Fitting an antibody to a response regulatory domain

This site posed a problem of mixed chemistry: a binder had to cover the hydrophobic face of a helix while accommodating the positive charges and polar amides around it. The target was a response regulatory domain-containing protein from Pseudomonadota, and the binder was an antibody Fv. All structures and outcomes here came from a structural model and are plausible predictions that no experiment has checked.

Target sequence: MLKAVIVDGNAVSRSMLGTVLADGSYEVVGATHTSALGYGLAIKHRPHVICIAREQVEDGNNVVEQLRAELPKTLIFLVSGTLDAQAVQSAAARGVHGFIVKPFKADTVLKTIRNTVIAFVKKQQASAAKPD

Starting antibody: VH: EVQLVQSGAEVKKPGSSVKVSCKASGGLIFYYIFSWVRQAPGQGLEWMGVIIIVIDETNYAQKFQGRVTITADESTSTAYMELSSLRSEDTAVYYCARSPVLFDDVHYWGQGTLVTVSS VL: NFMLTQPHSVSESPGKTVTISCTRSSGSISSNYLQWYQQRPGSAPTTVIYEGSKRPSGVPDRFSGSIDSSSNSASLTISGLKTEDEADYYCQSRDSSLTHRVFGGGTKLTVL

Computed backbone of the complex, before any changes:
């Protein structure tokens, strides 16, 4: 199973997303409420996917930049109740790979992750297209 | 704990085809790479090809180009390898192996399928 | 395209330490793509090292892996050898893509 970590200050959101991911055959290896603890879980478990609430992405601790430096193959998803164009553009520029909107619809969340994995693997294969 | 269960041993005549199945337990196969590897009697492991299910992409070793077809069926969690125009040197144990698409992590192997090609 | 070269055989006494080398012919060897498999007679291969040095759950810590970039090689080290370690050992890596895999020729370990 692909491993997932959840970082969200809201306990209900953590629990609901955990259930959605588990039902989608993800192994949730950790869930926590701060970016600092979330980074620690990511280093410990080396998850394939990390879902981070916008509040923890934007808390000034630069968790996205740290994850991109130390875990370049871990896919980072920003989780928010609202996604305006500026927030999406800013997060993407920092290295966030995908976006999950609250309230969670299980099929939409799992499809978002699936499409992000497709795009990441396609990009990886394109950059591996050879020099001779 | 993942199990890859392969189809049973087969005896084939030269010029025929064989299709080996590899059924995965423990979740969706979409996020995995399936490799097919063979081992002739007393020989080492020989890579035949892969399928990257998430992007529906296959790649075959040059030696097998034109003779091998690797497919997968997500609804049955099963990967397949078909080898055509069989010759006596194709007698081998055929293995499937699975790895995650995002990380090159722990690889799990099927039990192997003996294919004997004899006239 | 590259090759992975292993010694054909190694032997050592119970309780001792053995190192099996795996040398890449061209391009840089990388821990990110390096696997070691153990194959006991009559059995399928099993992973004993992944990502150059990491052990799957259930693999004893007497199995270790390392990369030496100066010699462009990987090593599997087995300390405290047991008779159950007698097997064939294969290294495996990949090219610059997700698709092409290269196996070493295999090393027969005899525990005397």
């Amino acid at each position: 199973m692909l491993k997932a970590v959840i970082v969200d200050g809201n306990a209900v959101s953590r629990s609901m997303l955990g259930t959605v991911l588990a039902d989608g055959s993800y192994e949730v290896v950790g869930a926590t409420h701060t970016s600092a603890l979330g980074y620690g879980l990511a280093i410990k478990h080396r998850p394939h996917v990390i879902c981070i609430a916008r509040e923890q992405v934007e808390d000034g601790n630069n968790v996205v930049e740290q994850l991109r430096a130390e875990l370049p193959k871990t896919l980072i998803f920003l989780v928010s109740g609202t996604l305006d164009a500026q927030a999406v553009q800013s997060a993407a520029a920092r290295g966030v790979h995908g976006f999950i909107v609250k309230p969670f619809k299980a099929d939409t969340v799992l499809k978002t992750i699936r499409n992000t994995v497709i795009a990441f693997v396609k990009k990886q294969q394109a950059s591996a297209a050879k020099p001779d | 704990e993942v199990q890859l269960v392969q189809s049973g041993a087969e005896v084939k005549k030269p010029g025929s085809s064989v299709k080996v199945s590899c059924k995965a337990s423990g979740g969706l196969i979409f996020y995995y790479i399936f490799s097919w590897v063979r081992q002739a009697p007393g020989q080492g492991l020989e890579w035949m090809g892969v399928i990257i299910i998430v992007i529906d992409e296959t790649n075959y070793a040059q030696k097998f180009q034109g003779r091998v077809t690797i497919t997968a069926d997500e609804s049955t969690s099963t990967a397949y390898m078909e080898l055509s125009s069989l010759r006596s040197e194709d007698t081998a144990v055929y293995y499937c192996a699975r790895s995650p698409v995002l990380f090159d992590d722990v690889h799990y192997w099927g039990q192997g399928t003996l294919v004997t090609v004899s006239s | 395209n590259f090759m992975l070269t292993q010694p054909h055989s190694v032997s050592e006494s119970p309780g001792k330490t053995v190192t099996i080398s795996c040398t890449r012919s061209s391009g840089s060897i990388s821990s990110n793509y390096l696997q070691w498999y153990q194959q006991r007679p009559g059995s399928a291969p099993t992973t004993v090292i992944y990502e150059g040095s990491k052990r799957p759950s259930g693999v004893p810590d007497r199995f270790s892996g390392s990369i030496d970039s100066s010699s462009n090689s990987a090593s599997l080290t087995i300390s405290g050898l047991k008779t159950e370690d007698e097997a064939d050992y294969y290294c495996q890596s990949r090219d610059s893509s997700l698709t092409h895999r290269v196996f070493g020729g295999g090393t027969k370990l005899t525990v005397l």

Residues are numbered sequentially along each chain, without an antibody numbering scheme. At the outset, heavy-chain loops covered target Val117, Ile118 and Val121 and reached toward His48 and Lys73, while the light chain met target Arg46, Gln124 and Gln125. Each design was built on, and compared with, the best one so far, called the baseline.

The first design put phenylalanine in place of light-chain Leu98, which lay against target Gln124 and Gln125 and made a backbone hydrogen bond to the latter. Computed binding held level, and leucine stayed. Phenylalanine kept the bond but lost the packing, a loss perhaps offset by new contacts elsewhere, including a hydrogen bond from heavy-chain Glu57 to target Gln125.

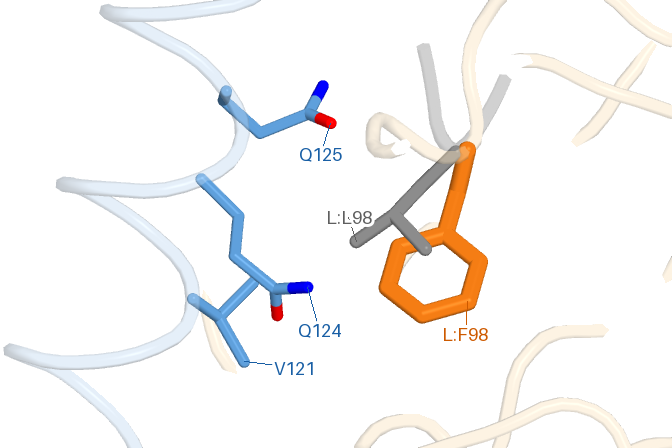
Phenylalanine (orange) in place of light-chain Leu98 (gray), with target Val121, Gln124 and Gln125 in blue. Here and below, any dashes link polar atoms that lie close in one sampled model; the text counts only contacts that most of the models share.

Next came alanine in place of heavy-chain Val54, which touched target Ile118 and Val121, together with arginine in place of light-chain Lys54, which sat near the like-charged target Arg46. The pair gave a predicted gain and became the baseline. Alanine only grazed the helix and arginine left the like charges close, but heavy-chain Phe30 reached target Val117 and heavy-chain Glu57 bonded to target Gln125. The smaller residue may have let its neighbors settle closer, although neither mutation was tested alone.

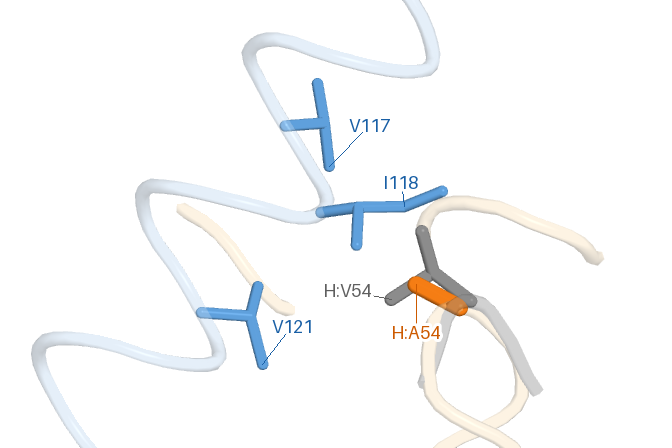
Alanine in place of heavy-chain Val54, beside target Val117, Ile118 and Val121.

Another design combined tyrosine in place of heavy-chain Leu28 with serine in place of heavy-chain Ile52. The old residues rested on target Ser25 and Gln125, respectively. Computed binding went down, and both mutations were dropped. Tyrosine hydrogen-bonded to target Arg114, which lost its salt bridge with heavy-chain Glu74. Serine made no lasting contact, and target Gln125 lost its bond to light-chain Leu98. Either disruption could have contributed.

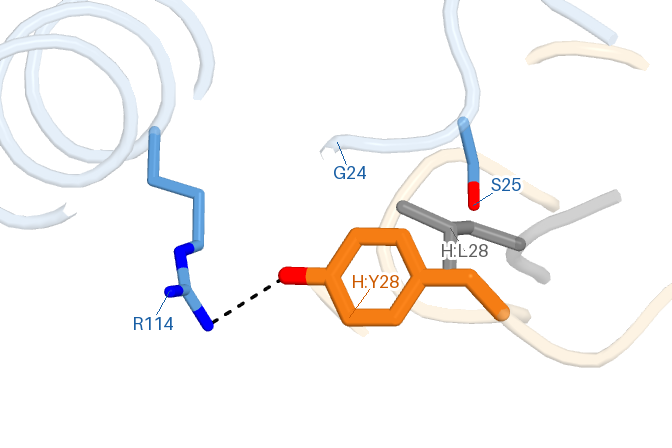
Tyrosine in place of heavy-chain Leu28, with target Gly24, Ser25 and Arg114.

Valine in place of heavy-chain Ile55 shortened a side chain that leaned on target Val121 and Lys122. This was predicted to be harmless, and the baseline stood. Valine touched the same two residues, suggesting that isoleucine's extra carbon added little.

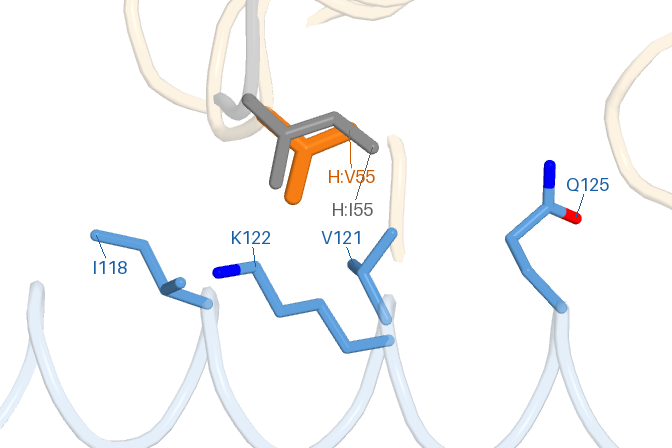
Valine in place of heavy-chain Ile55, near target Val121 and Lys122.

Tryptophan in place of heavy-chain Ile55 then enlarged the residue facing target Val121 and Lys122. The predicted loss was large, and isoleucine was retained. No reliable bound arrangement emerged, so there were no new contacts to interpret. Since valine had been tolerated, the double ring was probably too bulky for this spot.

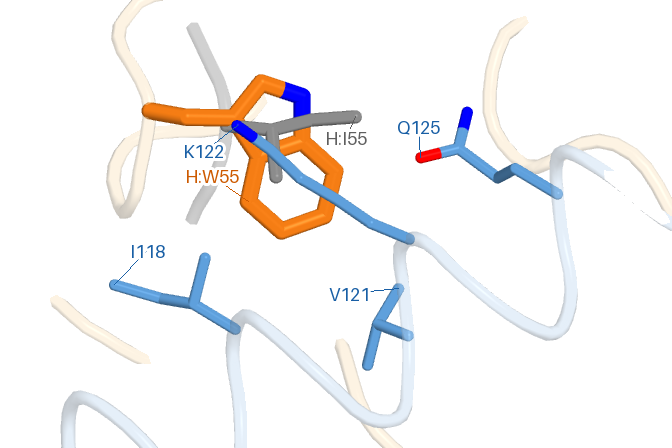
Tryptophan in place of heavy-chain Ile55, with target Ile118, Val121, Lys122 and Gln125.

Threonine went in place of light-chain Ser97, which only brushed target Gln125 and Ala128. The mutation was computed to be neutral and was set aside. Threonine settled against target Ala128, but the bond between heavy-chain Glu57 and target Gln125 disappeared, possibly an even trade.

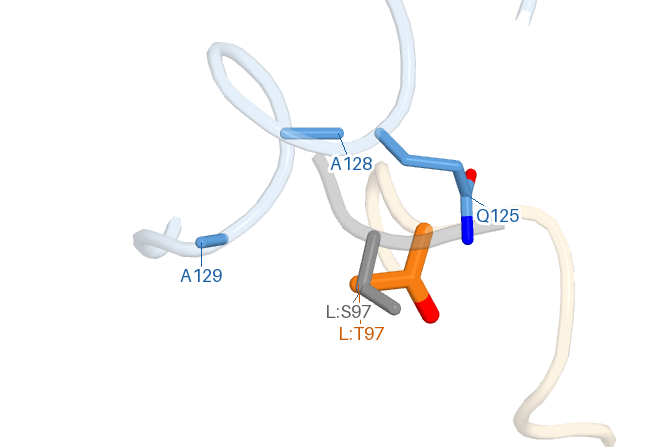
Threonine in place of light-chain Ser97, near target Gln125, Ala128 and Ala129.

In the same loop, isoleucine was tried in place of light-chain Thr99, a residue in faint contact with target Gln125. Computed binding scarcely moved, so threonine remained. Isoleucine's contact was just as faint, and its added hydrophobic surface apparently had little to cover.

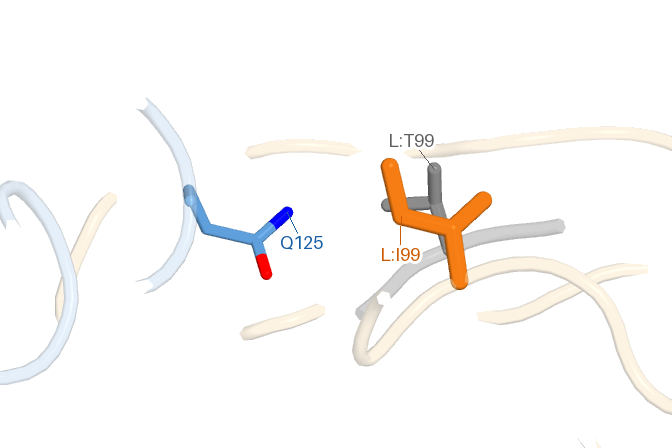
Isoleucine in place of light-chain Thr99, with target Gln125.

Two heavy-chain mutations followed: phenylalanine in place of Ile52, which contacted target Gln125, and tryptophan in place of Phe103, which lay against target Pro47, His48 and Lys73. The combination was computed to be unfavorable and was discarded. Tryptophan traded target Pro47 for Arg46. Phenylalanine still touched target Gln125, but that glutamine lost its hydrogen bonds to heavy-chain Glu57 and light-chain Leu98. The larger rings may have displaced their neighbors, though the cost could not be assigned to either one.

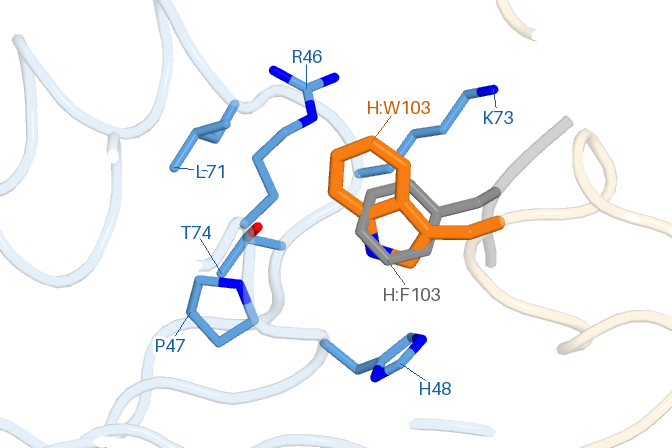
Tryptophan in place of heavy-chain Phe103, among target Arg46, Pro47, His48 and Lys73.

Alanine in place of heavy-chain Val101 trimmed a side chain resting on target Val121. There was neither a predicted gain nor a loss, and valine stayed. Alanine hardly reached target Val121, which suggested that this particular contact contributed little.

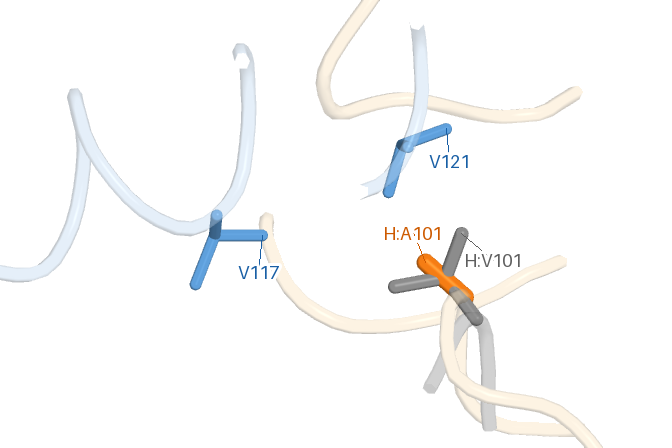
Alanine in place of heavy-chain Val101, with target Val117 and Val121.

The next design had isoleucine in place of light-chain Leu98, the neighbor of target Gln124 and Gln125. It was predicted to be harmless but did not replace the baseline. Isoleucine held target Gln125 through both packing and the backbone bond, while heavy-chain Glu57 let go of it. Backbone bonding needs no particular side chain, which may explain why leucine, isoleucine and phenylalanine fared alike.

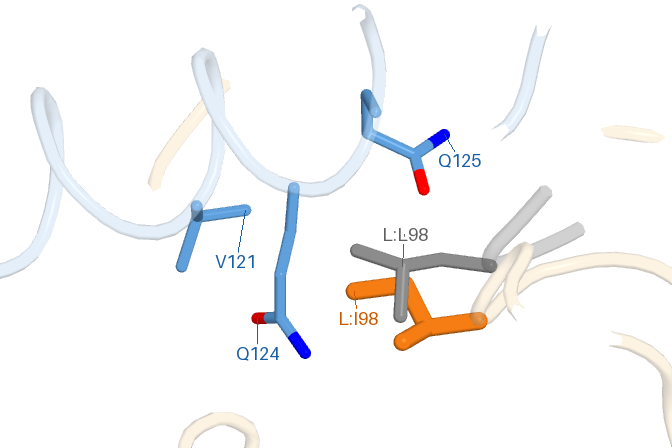
Isoleucine in place of light-chain Leu98, beside target Val121, Gln124 and Gln125.

Leucine in place of heavy-chain Ile52 moved the branch point of a side chain touching target Gln125. Computed binding was essentially unchanged, and isoleucine was kept. Leucine touched both target Val121 and Gln125, and light-chain Ser97 gained a hydrogen bond to that glutamine. The two isomers seemed to fill this space about equally well, despite the added contacts.

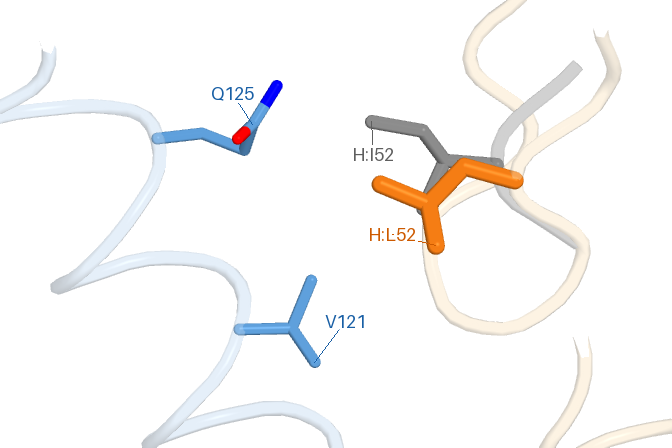
Leucine in place of heavy-chain Ile52, with target Val121 and Gln125.

The reverse exchange put isoleucine in place of heavy-chain Leu102, which sat against target Leu75, Val117 and Phe120. Computed binding went up, making this the new baseline. Isoleucine lay against target His48 and Leu75, while heavy-chain Tyr31 picked up target Arg114. With hydrophobicity nearly the same, shape was the likely cause: branching nearer the backbone may have seated the loop better.

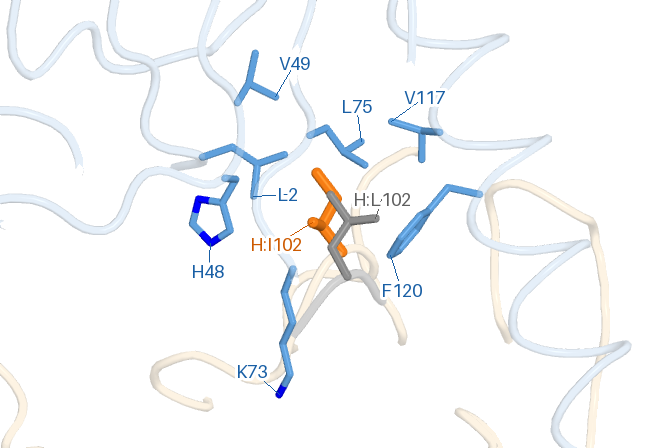
Isoleucine in place of heavy-chain Leu102, among target His48, Leu75, Val117 and Phe120.

One position along, glycine went in place of heavy-chain Phe103, whose ring now touched target His48 and Lys73. This brought a large predicted gain and was carried forward. Glycine formed a backbone-to-backbone hydrogen bond with target Lys73. Heavy-chain Ile102 reached target Phe120, and heavy-chain Asp104 took over from light-chain Glu51 as the salt-bridge partner of target Arg46. Having no side chain, glycine can adopt backbone angles that other residues disfavor, and it probably let the loop approach closely enough to make these interactions.

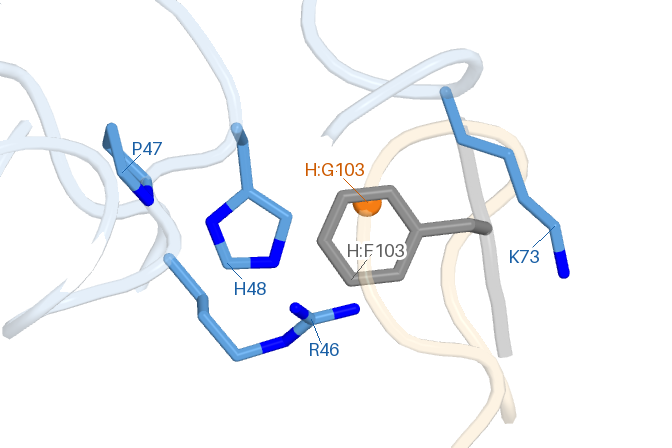
Glycine in place of heavy-chain Phe103, with target Arg46, Pro47, His48 and Lys73.

Isoleucine was then tried in place of light-chain Ser96, which skimmed target Ala128. The predicted effect was negligible, and serine remained. Isoleucine covered target Ala128 and made a backbone hydrogen bond to target Gln124, and further polar contacts appeared elsewhere. The contacts did not explain the lack of improvement.

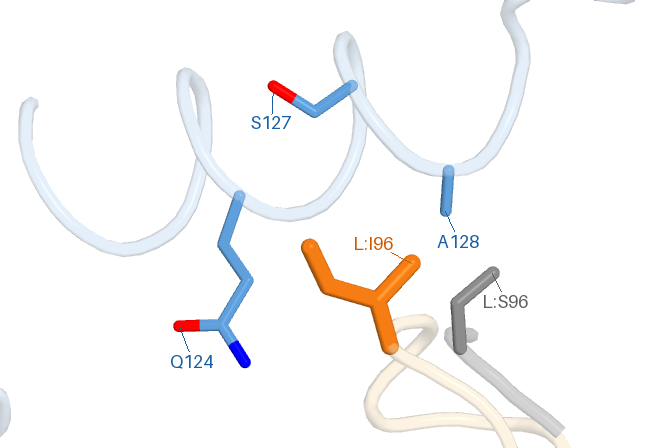
Isoleucine in place of light-chain Ser96, near target Gln124, Ser127 and Ala128.

Phenylalanine in place of heavy-chain Tyr31 removed the hydroxyl from a residue that touched target Leu2, Tyr26, Arg114 and Val117 and hydrogen-bonded to that tyrosine. The mutation was predicted to be harmless, leaving the baseline as it was. The bond and the contact with target Arg114 vanished while the other three contacts survived, so the hydroxyl seemed dispensable.

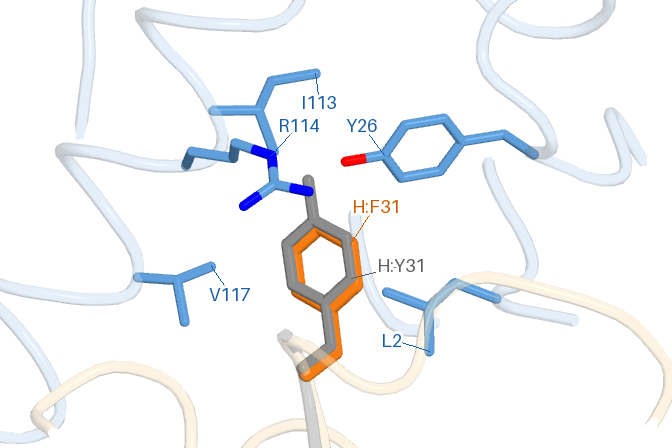
Phenylalanine in place of heavy-chain Tyr31, among target Leu2, Tyr26, Arg114 and Val117.

Leucine in place of heavy-chain Tyr31 offered an aliphatic side chain to those same four target residues. This was predicted to be harmful, and tyrosine stayed. Leucine touched target Leu2, Tyr26 and Val117, just as phenylalanine had, so the missing hydrogen bond could hardly account for the difference. A broad, flat ring probably filled this patch better.

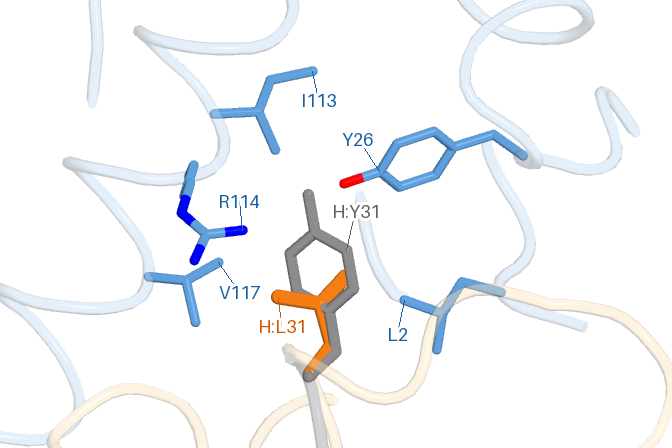
Leucine in place of heavy-chain Tyr31, among target Leu2, Tyr26, Arg114 and Val117.

Asparagine went in place of heavy-chain Ser99, which had no persistent contact with the target. Computed binding stayed about the same, and the mutation was not kept. Asparagine likewise found no target partner. Heavy-chain Pro100 lost touch with target His48 while light-chain Ser96 gained a backbone bond to target Gln124, shifts that may have balanced out.

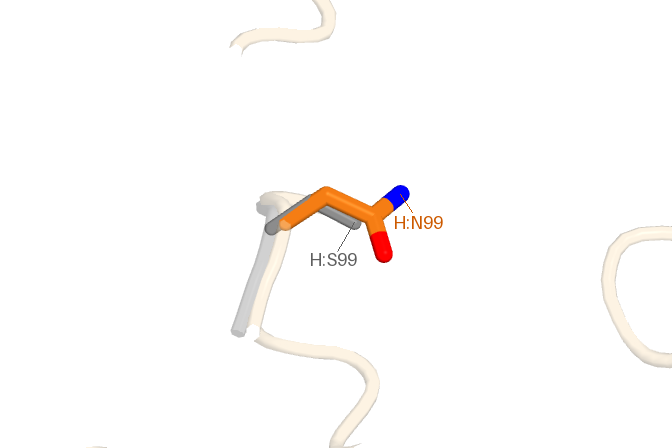
Asparagine in place of heavy-chain Ser99, with no target residue near enough to be drawn.

The best design overall carried alanine in place of Val54, isoleucine in place of Leu102 and glycine in place of Phe103 on the heavy chain, plus arginine in place of light-chain Lys54. It showed a large predicted gain over the starting antibody, and its interface was modelled with confidence.

Final antibody: VH: EVQLVQSGAEVKKPGSSVKVSCKASGGLIFYYIFSWVRQAPGQGLEWMGVIIIAIDETNYAQKFQGRVTITADESTSTAYMELSSLRSEDTAVYYCARSPVIGDDVHYWGQGTLVTVSS VL: NFMLTQPHSVSESPGKTVTISCTRSSGSISSNYLQWYQQRPGSAPTTVIYEGSRRPSGVPDRFSGSIDSSSNSASLTISGLKTEDEADYYCQSRDSSLTHRVFGGGTKLTVL

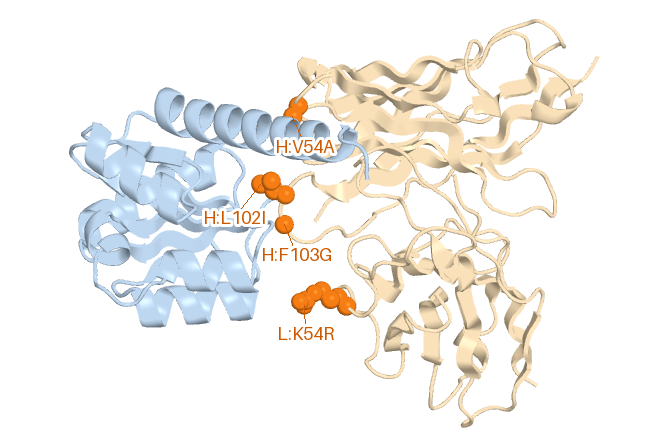
The whole final complex, with the target in pale blue, the antibody in pale orange and the side chains that differ from the start as orange spheres.

Taken together, the predictions favored a close hydrophobic fit along the target helix, bordered by polar contacts. Heavy-chain position 31 did best with an aromatic ring against target Leu2, Tyr26 and Val117, while heavy-chain Phe30 covered target Ile118 alongside. Heavy-chain positions 52 and 55 suited compact, branched side chains near target Val121, Lys122 and Gln125, and alanine served at heavy-chain 54, at least alongside light-chain Arg54. Around the edge, heavy-chain Glu74 paired with target Arg114, and the backbone of light-chain residue 98 bonded to target Gln125.

The strongest predicted gains lay in the third heavy-chain loop, with isoleucine at 102 against target His48, Leu75 and Phe120, and glycine at 103 bonding to the backbone of target Lys73, an arrangement in which heavy-chain Asp104 met target Arg46. Extra hydrophobic bulk in the third light-chain loop brought no advantage. On the heavy chain, the predictions argued against tryptophan at 55, leucine at 31, tyrosine at 28 combined with serine at 52, and larger rings at 52 and 103 together. They favored side chains that covered the hydrophobic surface while leaving room for backbone hydrogen bonds and salt bridges to form.